# Shaping a minibinder for FliS

Our target is the flagellar export chaperone FliS from Desulfuribacillus alkaliarsenatis.

Target sequence: MKPEEITLLLYQALTKNIEDSIQAIKRKDFGKANQKLQRSNEIVERLGVGINYEAGVIADQLHVLYNYMSDKLFQANVRKDIETCEEVLKITNRIADGWIQSMASHKSGSKLNQAIKKKSSYEEQLDFNMENDKAGYKKSI

Starting binder sequence: MSEEEKRLLNIYRGFMKAFVEILKDEGDTLDPKEVEIIKSLIKSLAEYAGDDPEIRKAYEEFLKQ

Predicted structure:
Amino acid sequence: MKPEEITLLLYQALTKNIEDSIQAIKRKDFGKANQKLQRSNEIVERLGVGINYEAGVIADQLHVLYNYMSDKLFQANVRKDIETCEEVLKITNRIADGWIQSMASHKSGSKLNQAIKKKSSYEEQLDFNMENDKAGYKKSI
Amino acid sequence: MSEEEKRLLNIYRGFMKAFVEILKDEGDTLDPKEVEIIKSLIKSLAEYAGDDPEIRKAYEEFLKQ
């Protein structure tokens, strides 16, 4: 899987896990909320590890953004605070949408559009890729 | 342009569009620290890849805000 496709799947997985955590908090399933927010932080960490060092100043500033998001998700988990979850979700959704639109502008994105539409399986793909790519996941975003 | 450079440019286009739209739509409600982080990313993307027409257009939209 290409780096840009992995990055999109990570953003989509992050979105899904945060959404699931909000629903879990609303139904007072705090065990599930904790699980989903911990998974969300793992995904943010993987986004940070994948930053392309050739990006220079942009890479440093992406680390700052990802660290800020991680701190917010940690706070949300400690407090079970839906509002803080929603703040991070807004940023994540906008990034994912911009990414999808940028990739679709290639006009040769029919294969990519099919992969995006299969996002119900993306968590399975991420777990497989994370398990197999853990040692070699140094490529850029 | 190489295939890797094309992929990286598309990544930067996606980030640039997202960051400019976040500030446009949510800038009044976001934490000021978050706004400053995103503004810094927009400026760095414009400096790094501002020769790209899509990135330059998004940066010009940001400046109108």
């Amino acid at each position: 899987m290409k780096p840009e496709e992995i990055t999109l799947l990570l953003y989509q997985a992050l979105t899904k896990n945060i959404e699931d955590s909000i629903q879990a908090i609303k139904r007072k399933d705090f065990g599930k909320a904790n699980q989903k927010l911990q998974r969300s932080n793992e995904i943010v960490e993987r986004l940070g590890v994948g930053i392309n060092y050739e990006a220079g100043v942009i890479a440093d500033q992406l680390h700052v953004l990802y660290n800020y998001m991680s701190d917010k998700l940690f706070q949300a988990n400690v407090r079970k605070d839906i509002e803080t979850c929603e703040e991070v979700l807004k940023i994540t959704n906008r990034i994912a949408d911009g990414w999808i639109q940028s990739m679709a502008s290639h006009k040769s994105g029919s294969k990519l559009n099919q992969a995006i539409k299969k996002k119900s399986s993306y968590e399975e793909q991420l777990d497989f890729n994370m398990e197999n790519d853990k040692a070699g996941y140094k490529k850029s975003i | 342009m190489s295939e890797e450079e094309k992929r990286l440019l598309n990544i930067y286009r996606g980030f640039m569009k997202a960051f400019v739209e976040i500030l446009k739509d949510e800038g009044d409600t976001l934490d000021p620290k978050e706004v400053e982080i995103i503004k810094s990313l927009i400026k760095s993307l414009a400096e790094y890849a501002g020769d790209d027409p899509e990135i330059r257009k998004a940066y010009e939209e940001f400046l109108k805000q």

Every structure and binding effect we discuss is a computed prediction, not a measurement.

## 1. Phe15Leu, Glu21Phe, Ser44Leu

The binder with Phe15Leu, Glu21Phe and Ser44Leu is predicted to be a weaker hit than our template, meaning the best design so far, here the starting one. Binder Phe15 nestles among target Tyr11, Leu62, Ile95 and Trp99, a space leucine may fill less well. Leucine also cannot keep Ser44's hydrogen bond to target Gln61, while binder Glu21 has little contact to lose. The variant has no reliable bound structure, so these reasons are inferences. We keep the template.

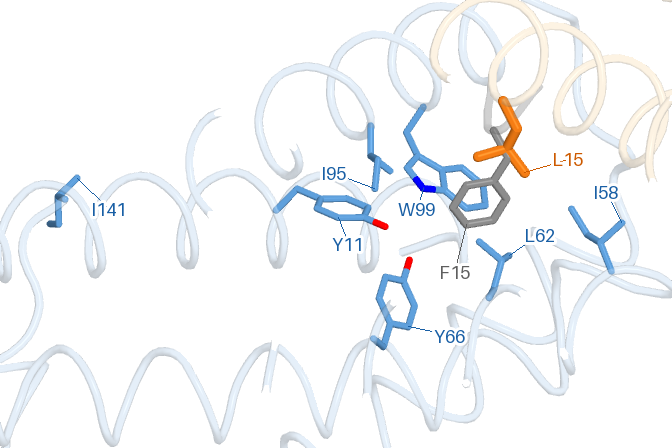
Phe15Leu near target Tyr11, Leu62, Ile95 and Trp99, with the old side chain gray, the new one orange and the target's residues blue. Throughout, dashed lines are the polar contacts of just the one model drawn; the text counts only contacts that most of the models share.

## 2. Arg7Leu, Phe19Leu

Next come Arg7Leu and Phe19Leu: by prediction, a much worse binder. In the template, Arg7 rests against target Glu4, and Phe19 against target Leu65 and Ile95. Losing a positive charge near an acid could hurt, as could shrinking a hydrophobic contact, but we cannot place this variant with confidence.

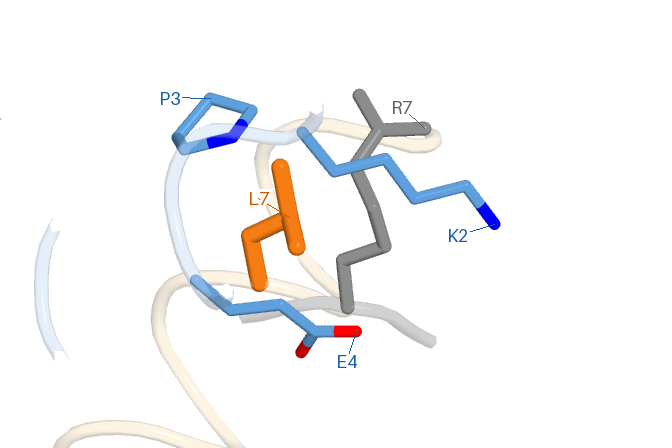
Arg7Leu beside target Lys2, Pro3 and Glu4.

## 3. Arg7His, Tyr48Phe

Arg7His and Tyr48Phe are expected to make the binder far looser than the template. Histidine, shorter and mostly uncharged, may be a poor partner for target Glu4. Phenylalanine keeps the ring that binder Tyr48 lays against target Ile58, dropping only the hydroxyl. That looks milder, but the binding mode is uncertain and either mutation could be responsible.

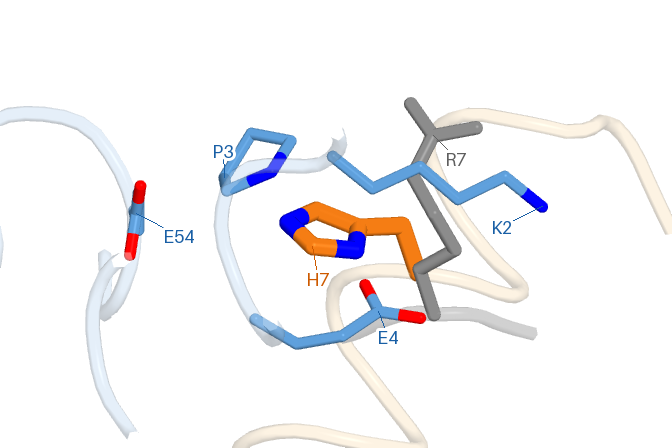
Arg7His with target Glu4 and Glu54.

## 4. Phe19Ser, Asp25Tyr

With Phe19Ser and Asp25Tyr, the modelled binder grips the target far worse than the template does. Small, polar serine is an unlikely substitute for a ring against target Leu65 and Ile95, and tyrosine cannot form Asp25's salt bridge to target Arg94. Both losses plausibly matter, though no dependable complex emerges.

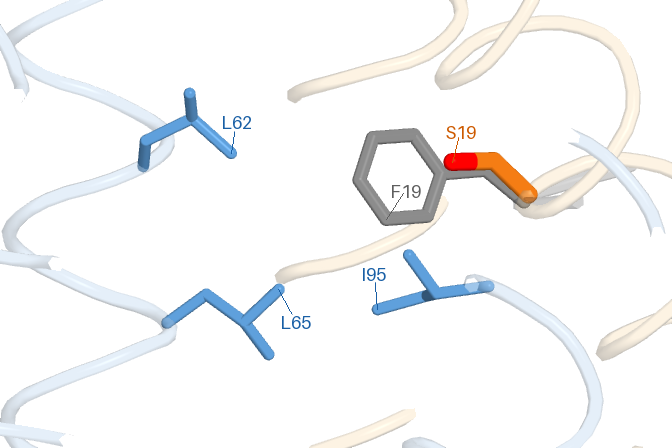
Phe19Ser near target Leu62, Leu65 and Ile95.

## 5. Glu26Tyr, Asp31Tyr

Glu26Tyr and Asp31Tyr, placed in the template, shift predicted binding unfavorably. Binder Glu26 pairs with target Lys90, while Asp31, in the binder's loop, pairs with target Lys72 and hydrogen-bonds to target Tyr68. Where the new tyrosines settle is unclear, but those lysines presumably prefer acidic partners.

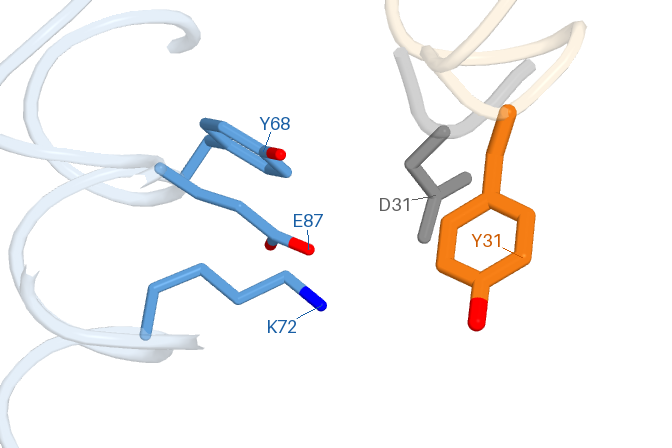
Asp31Tyr with target Tyr68, Lys72 and Glu87.

## 6. Arg7Asn, Gly14Thr, Ile37Trp

Compared with the template, the binder carrying Arg7Asn, Gly14Thr and Ile37Trp shows a large loss of computed affinity. Ile37, on the binder's second helix, fits against target Val64, Leu65 and Tyr68, where tryptophan may be too bulky. But we also lose the arginine beside target Glu4 and enlarge a glycine that skims target Gly98, Trp99 and Ser102. No trustworthy structure helps separate these effects.

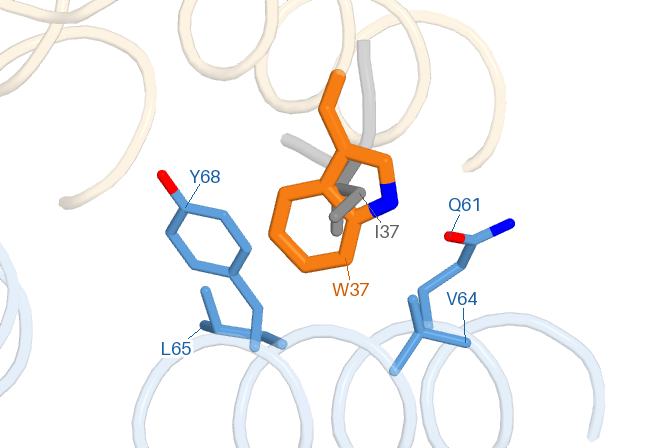
Ile37Trp against target Val64, Leu65 and Tyr68.

## 7. Tyr12Val, Glu21Asn

The variant with Tyr12Val and Glu21Asn is a far weaker predicted hit than the template. Binder Tyr12 covers target Ala55 and Ile58, whereas Glu21 only brushes target Arg94. Valine's shorter reach is a reasonable suspect, although the new contacts are unresolved.

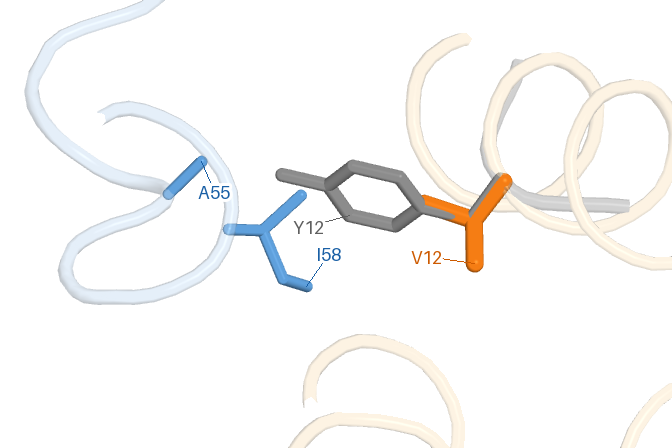
Tyr12Val, overlaid on the template's pose, near target Ala55 and Ile58.

## 8. Arg13Ser, Phe15Leu, Ser40His

Now take Arg13Ser, Phe15Leu and Ser40His: probably a much worse binder, the prediction says. Binder Arg13 hardly reaches target Ser102, but Ser40 hydrogen-bonds to target Gln61, and Phe15 occupies the hydrophobic patch around target Trp99. Again Phe15Leu appears in a variant with no settled position, which suggests, without proving, that the ring matters.

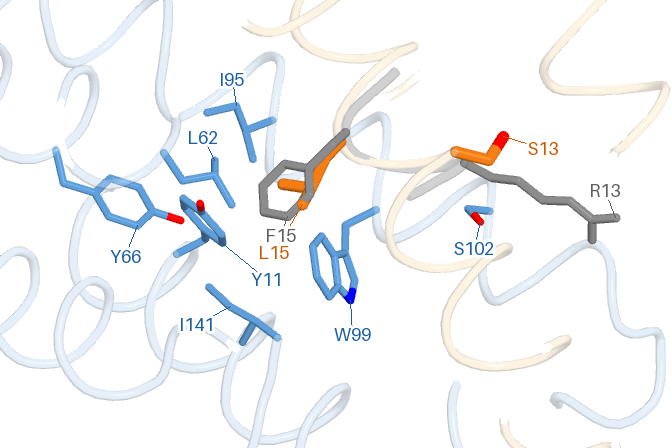
Phe15Leu and Arg13Ser, overlaid on the template's pose, with target Leu62, Trp99 and Ser102.

## 9. Arg7Trp, Asp31Glu, Glu34Gln

Arg7Trp, Asp31Glu and Glu34Gln likely make the modelled binder looser than the template. Neutralizing binder Glu34 should ease repulsion from target Glu87. Any benefit may be outweighed by losing the arginine near target Glu4, or by lengthening the acid that meets target Tyr68 and Lys72. The geometry is too uncertain to tell.

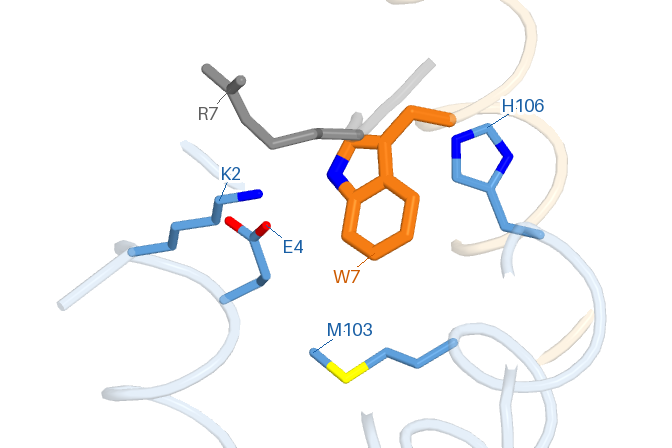
Arg7Trp with target Glu4, Met103 and His106.

## 10. Gly14Ser, Asp31Leu

With Gly14Ser and Asp31Leu, the binder is predicted to grip much worse than the template. Binder Gly14 makes only glancing contact, while leucine cannot reproduce Asp31's polar bonds to target Tyr68 and Lys72. We get no convincing complex, but a preference for aspartate would fit all the loop replacements we have seen.

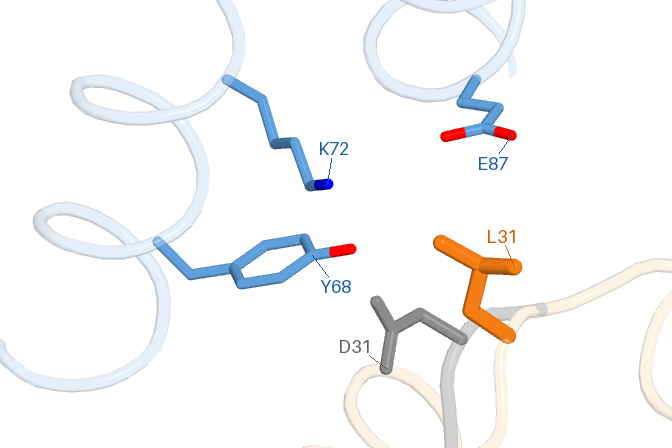
Asp31Leu beside target Tyr68, Lys72 and Glu87.

## 11. Ile11Asn

Ile11Asn, placed in the template, shifts predicted binding strongly in our favor. Binder Ile11 lies against target Trp99 and Ile141. Asparagine keeps the tryptophan contact and hydrogen-bonds to both the side chain and backbone of target Glu54. Nearby, binder Arg7 gains packing and hydrogen bonds with target Tyr53, and binder Glu4 no longer sits close to the like charge of target Glu54.

This polar network apparently outweighs the packing lost between binder Tyr12 and target Ile58, and between binder Phe19 and target Leu65. The mutation stands alone, so it earns the credit, and this variant becomes our template.

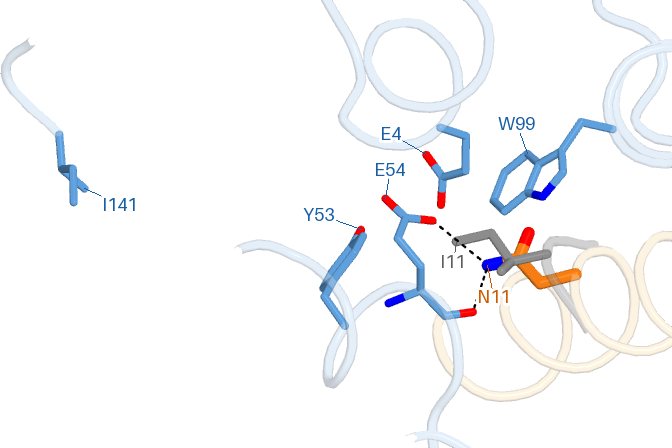
Ile11Asn with target Tyr53, Glu54 and Trp99.

## 12. Leu8Ala, Tyr12Ser

Against the new template, the binder carrying Leu8Ala and Tyr12Ser shows a large loss of predicted affinity. Binder Tyr12 leans on target Val57 and hydrogen-bonds to its backbone, whereas serine makes no lasting contact. Binder Leu8 grazes target Tyr53 through Gly56, and alanine grazes only Glu54 there. Binder Arg7 and Asn11 also lose some hydrogen bonding, so the larger side chains may help hold that network in place. We keep neither mutation.

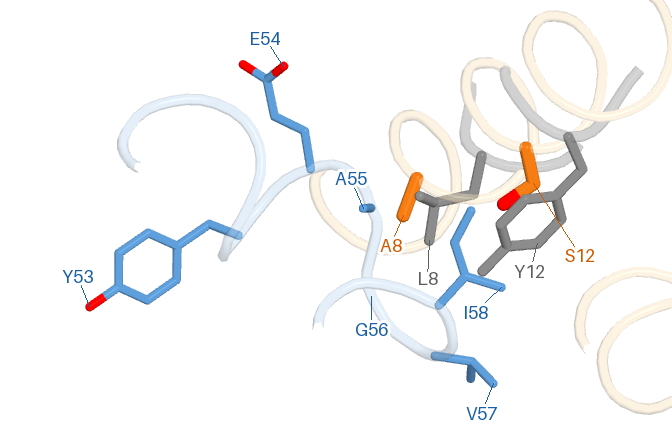
Leu8Ala and Tyr12Ser along target Tyr53 through Ile58.

## 13. Ala18Ser, Glu21Ala, Ser44Gln

The binder with Ala18Ser, Glu21Ala and Ser44Gln is a stronger predicted hit than the template. Where binder Ala18 simply touches target Arg94 and Ile95, serine hydrogen-bonds to the backbone of target Arg94 and Gly98. Binder position 21 stays peripheral, and position 44 trades a hydrogen bond with target Gln61 for packing against target Ile58.

Binder Ser40 also loses its bonds to target Gln61, while new packing appears elsewhere, including binder Ile38 against target Leu65. A small hydroxyl may suit the close approach to the target's helix, but we cannot credit it alone. All three mutations go forward.

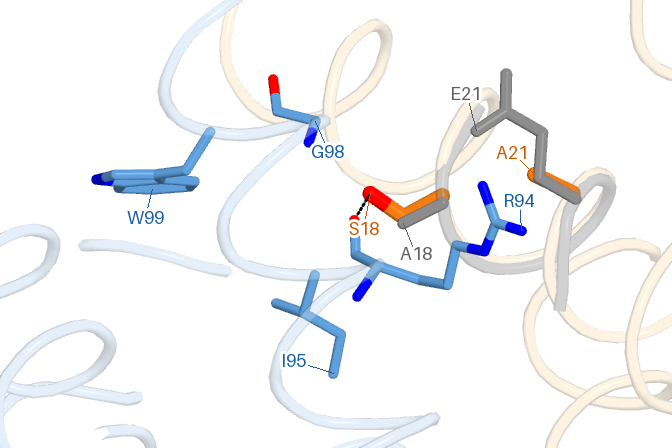
Ala18Ser and Glu21Ala near target Arg94, Ile95 and Gly98.

## 14. Phe15Asn, Leu41Gln

Consider Phe15Asn and Leu41Gln: by computation, a far worse binder. In the template, Phe15 contacts target Ala55, Ile58, Leu62 and Trp99, and Leu41 contacts target Ile58, Gln61, Leu62 and Leu65. Burying amides on this largely oily surface probably costs them their water without offering enough partners in return. No clear binding mode appears, and the template stays.

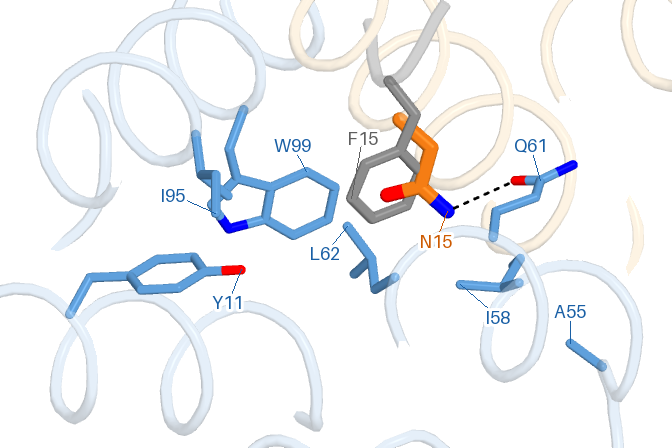
Phe15Asn among target Ala55, Ile58, Leu62 and Trp99.

## 15. Glu34Lys, Leu45Tyr

Glu34Lys and Leu45Tyr are expected to make the binder much looser than the template. Binder Glu34 lies against target Tyr68, Glu87 and Ile91, so charge alone would recommend lysine. Perhaps its long chain fits poorly, or tyrosine crowds the spot where binder Leu45 meets target Ile58. Without a credible structure, the contacts leave this unexplained.

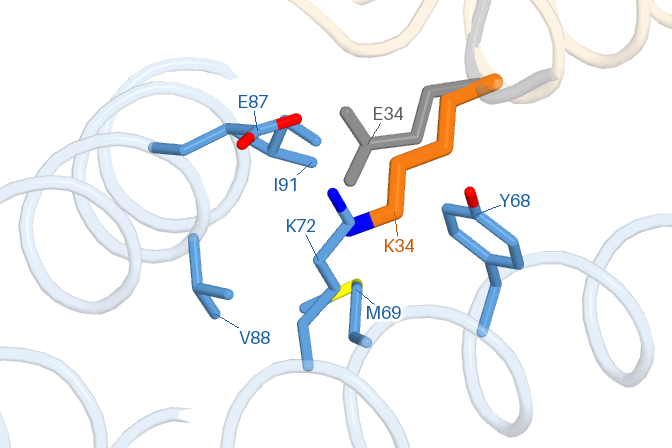
Glu34Lys, overlaid on the template's pose, with target Tyr68, Glu87 and Ile91.

## 16. Lys17Met, Lys33Leu

With Lys17Met and Lys33Leu, the modelled binder holds the target less well than the template. Methionine settles against target Gln101, which Lys17 scarcely reaches, and leucine keeps Lys33's contact with target Tyr68. Binder Glu26 gains a salt bridge to target Arg94, while binder Glu34 loses its packing with target Ile91. These contacts do not readily explain the decline.

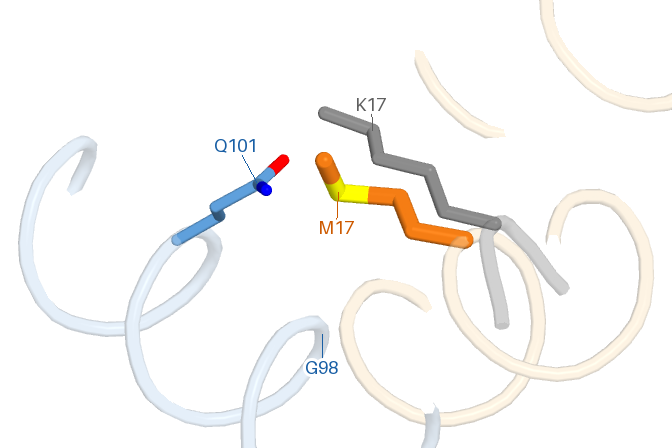
Lys17Met beside target Gly98 and Gln101.

## 17. Gly14Ile, Glu34Ala

Gly14Ile and Glu34Ala, placed in the template, shift predicted binding favorably. Isoleucine covers target Gly98, Trp99 and Ser102, which glycine only skims. Alanine keeps the contact with target Tyr68 and removes a negative charge beside target Glu87.

Binder Glu26 gains a salt bridge to target Arg94 and binder Leu30 meets target Lys90, though binder Asn10 and Ser18 lose hydrogen bonds to the backbone of target Ser102 and Gly98, respectively. Better filling, less repulsion or both may explain the gain. We keep both mutations.

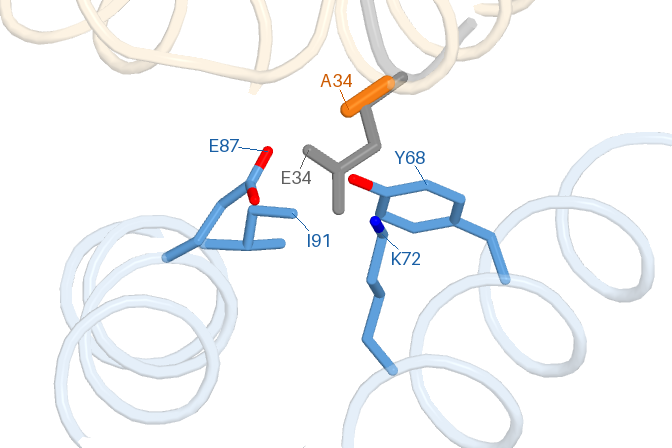
Glu34Ala with target Tyr68, Glu87 and Ile91.

## What this target wants

Our best design carries Ile11Asn, Gly14Ile, Ala18Ser, Glu21Ala, Glu34Ala and Ser44Gln. It is predicted to bind far better than the start, with a confidently modelled interface.

Final binder sequence: MSEEEKRLLNNYRIFMKSFVAILKDEGDTLDPKAVEIIKSLIKQLAEYAGDDPEIRKAYEEFLKQ

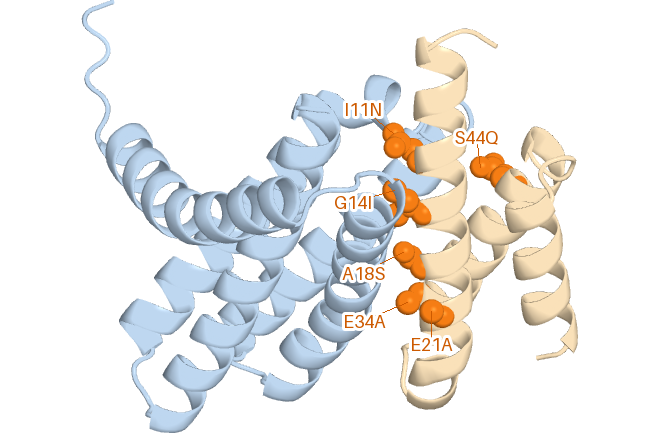
The whole final complex, target pale blue and binder pale orange, with side chains that differ from the start as orange spheres.

So what do the predictions favor? First, a hydrophobic center: binder Ile14 and Phe15 against target Trp99, binder Ile22 against target Ile91, and binder Ile37, Leu41 and Leu45 along the target's surface from Ile58 to Tyr68.

Second, they favor well-placed polar groups. The clearest case is binder Asn11 bonding to target Glu54, flanked by binder Arg7 and Tyr12 at target Tyr53 and Val57. Binder Asp25 and Glu26 meet target Arg94, and binder Asp31 meets target Lys72. Small side chains appear to suit binder positions 18 and 34, though Ser18 and Ala34, like Ile14, succeed only alongside other mutations.

Finally, with the same caution about combined mutations, the predictions argue against shrinking binder Tyr12 or Phe15, making positions 15 or 41 polar, putting bulky rings at 37 or 45, and replacing Arg7 or Asp31.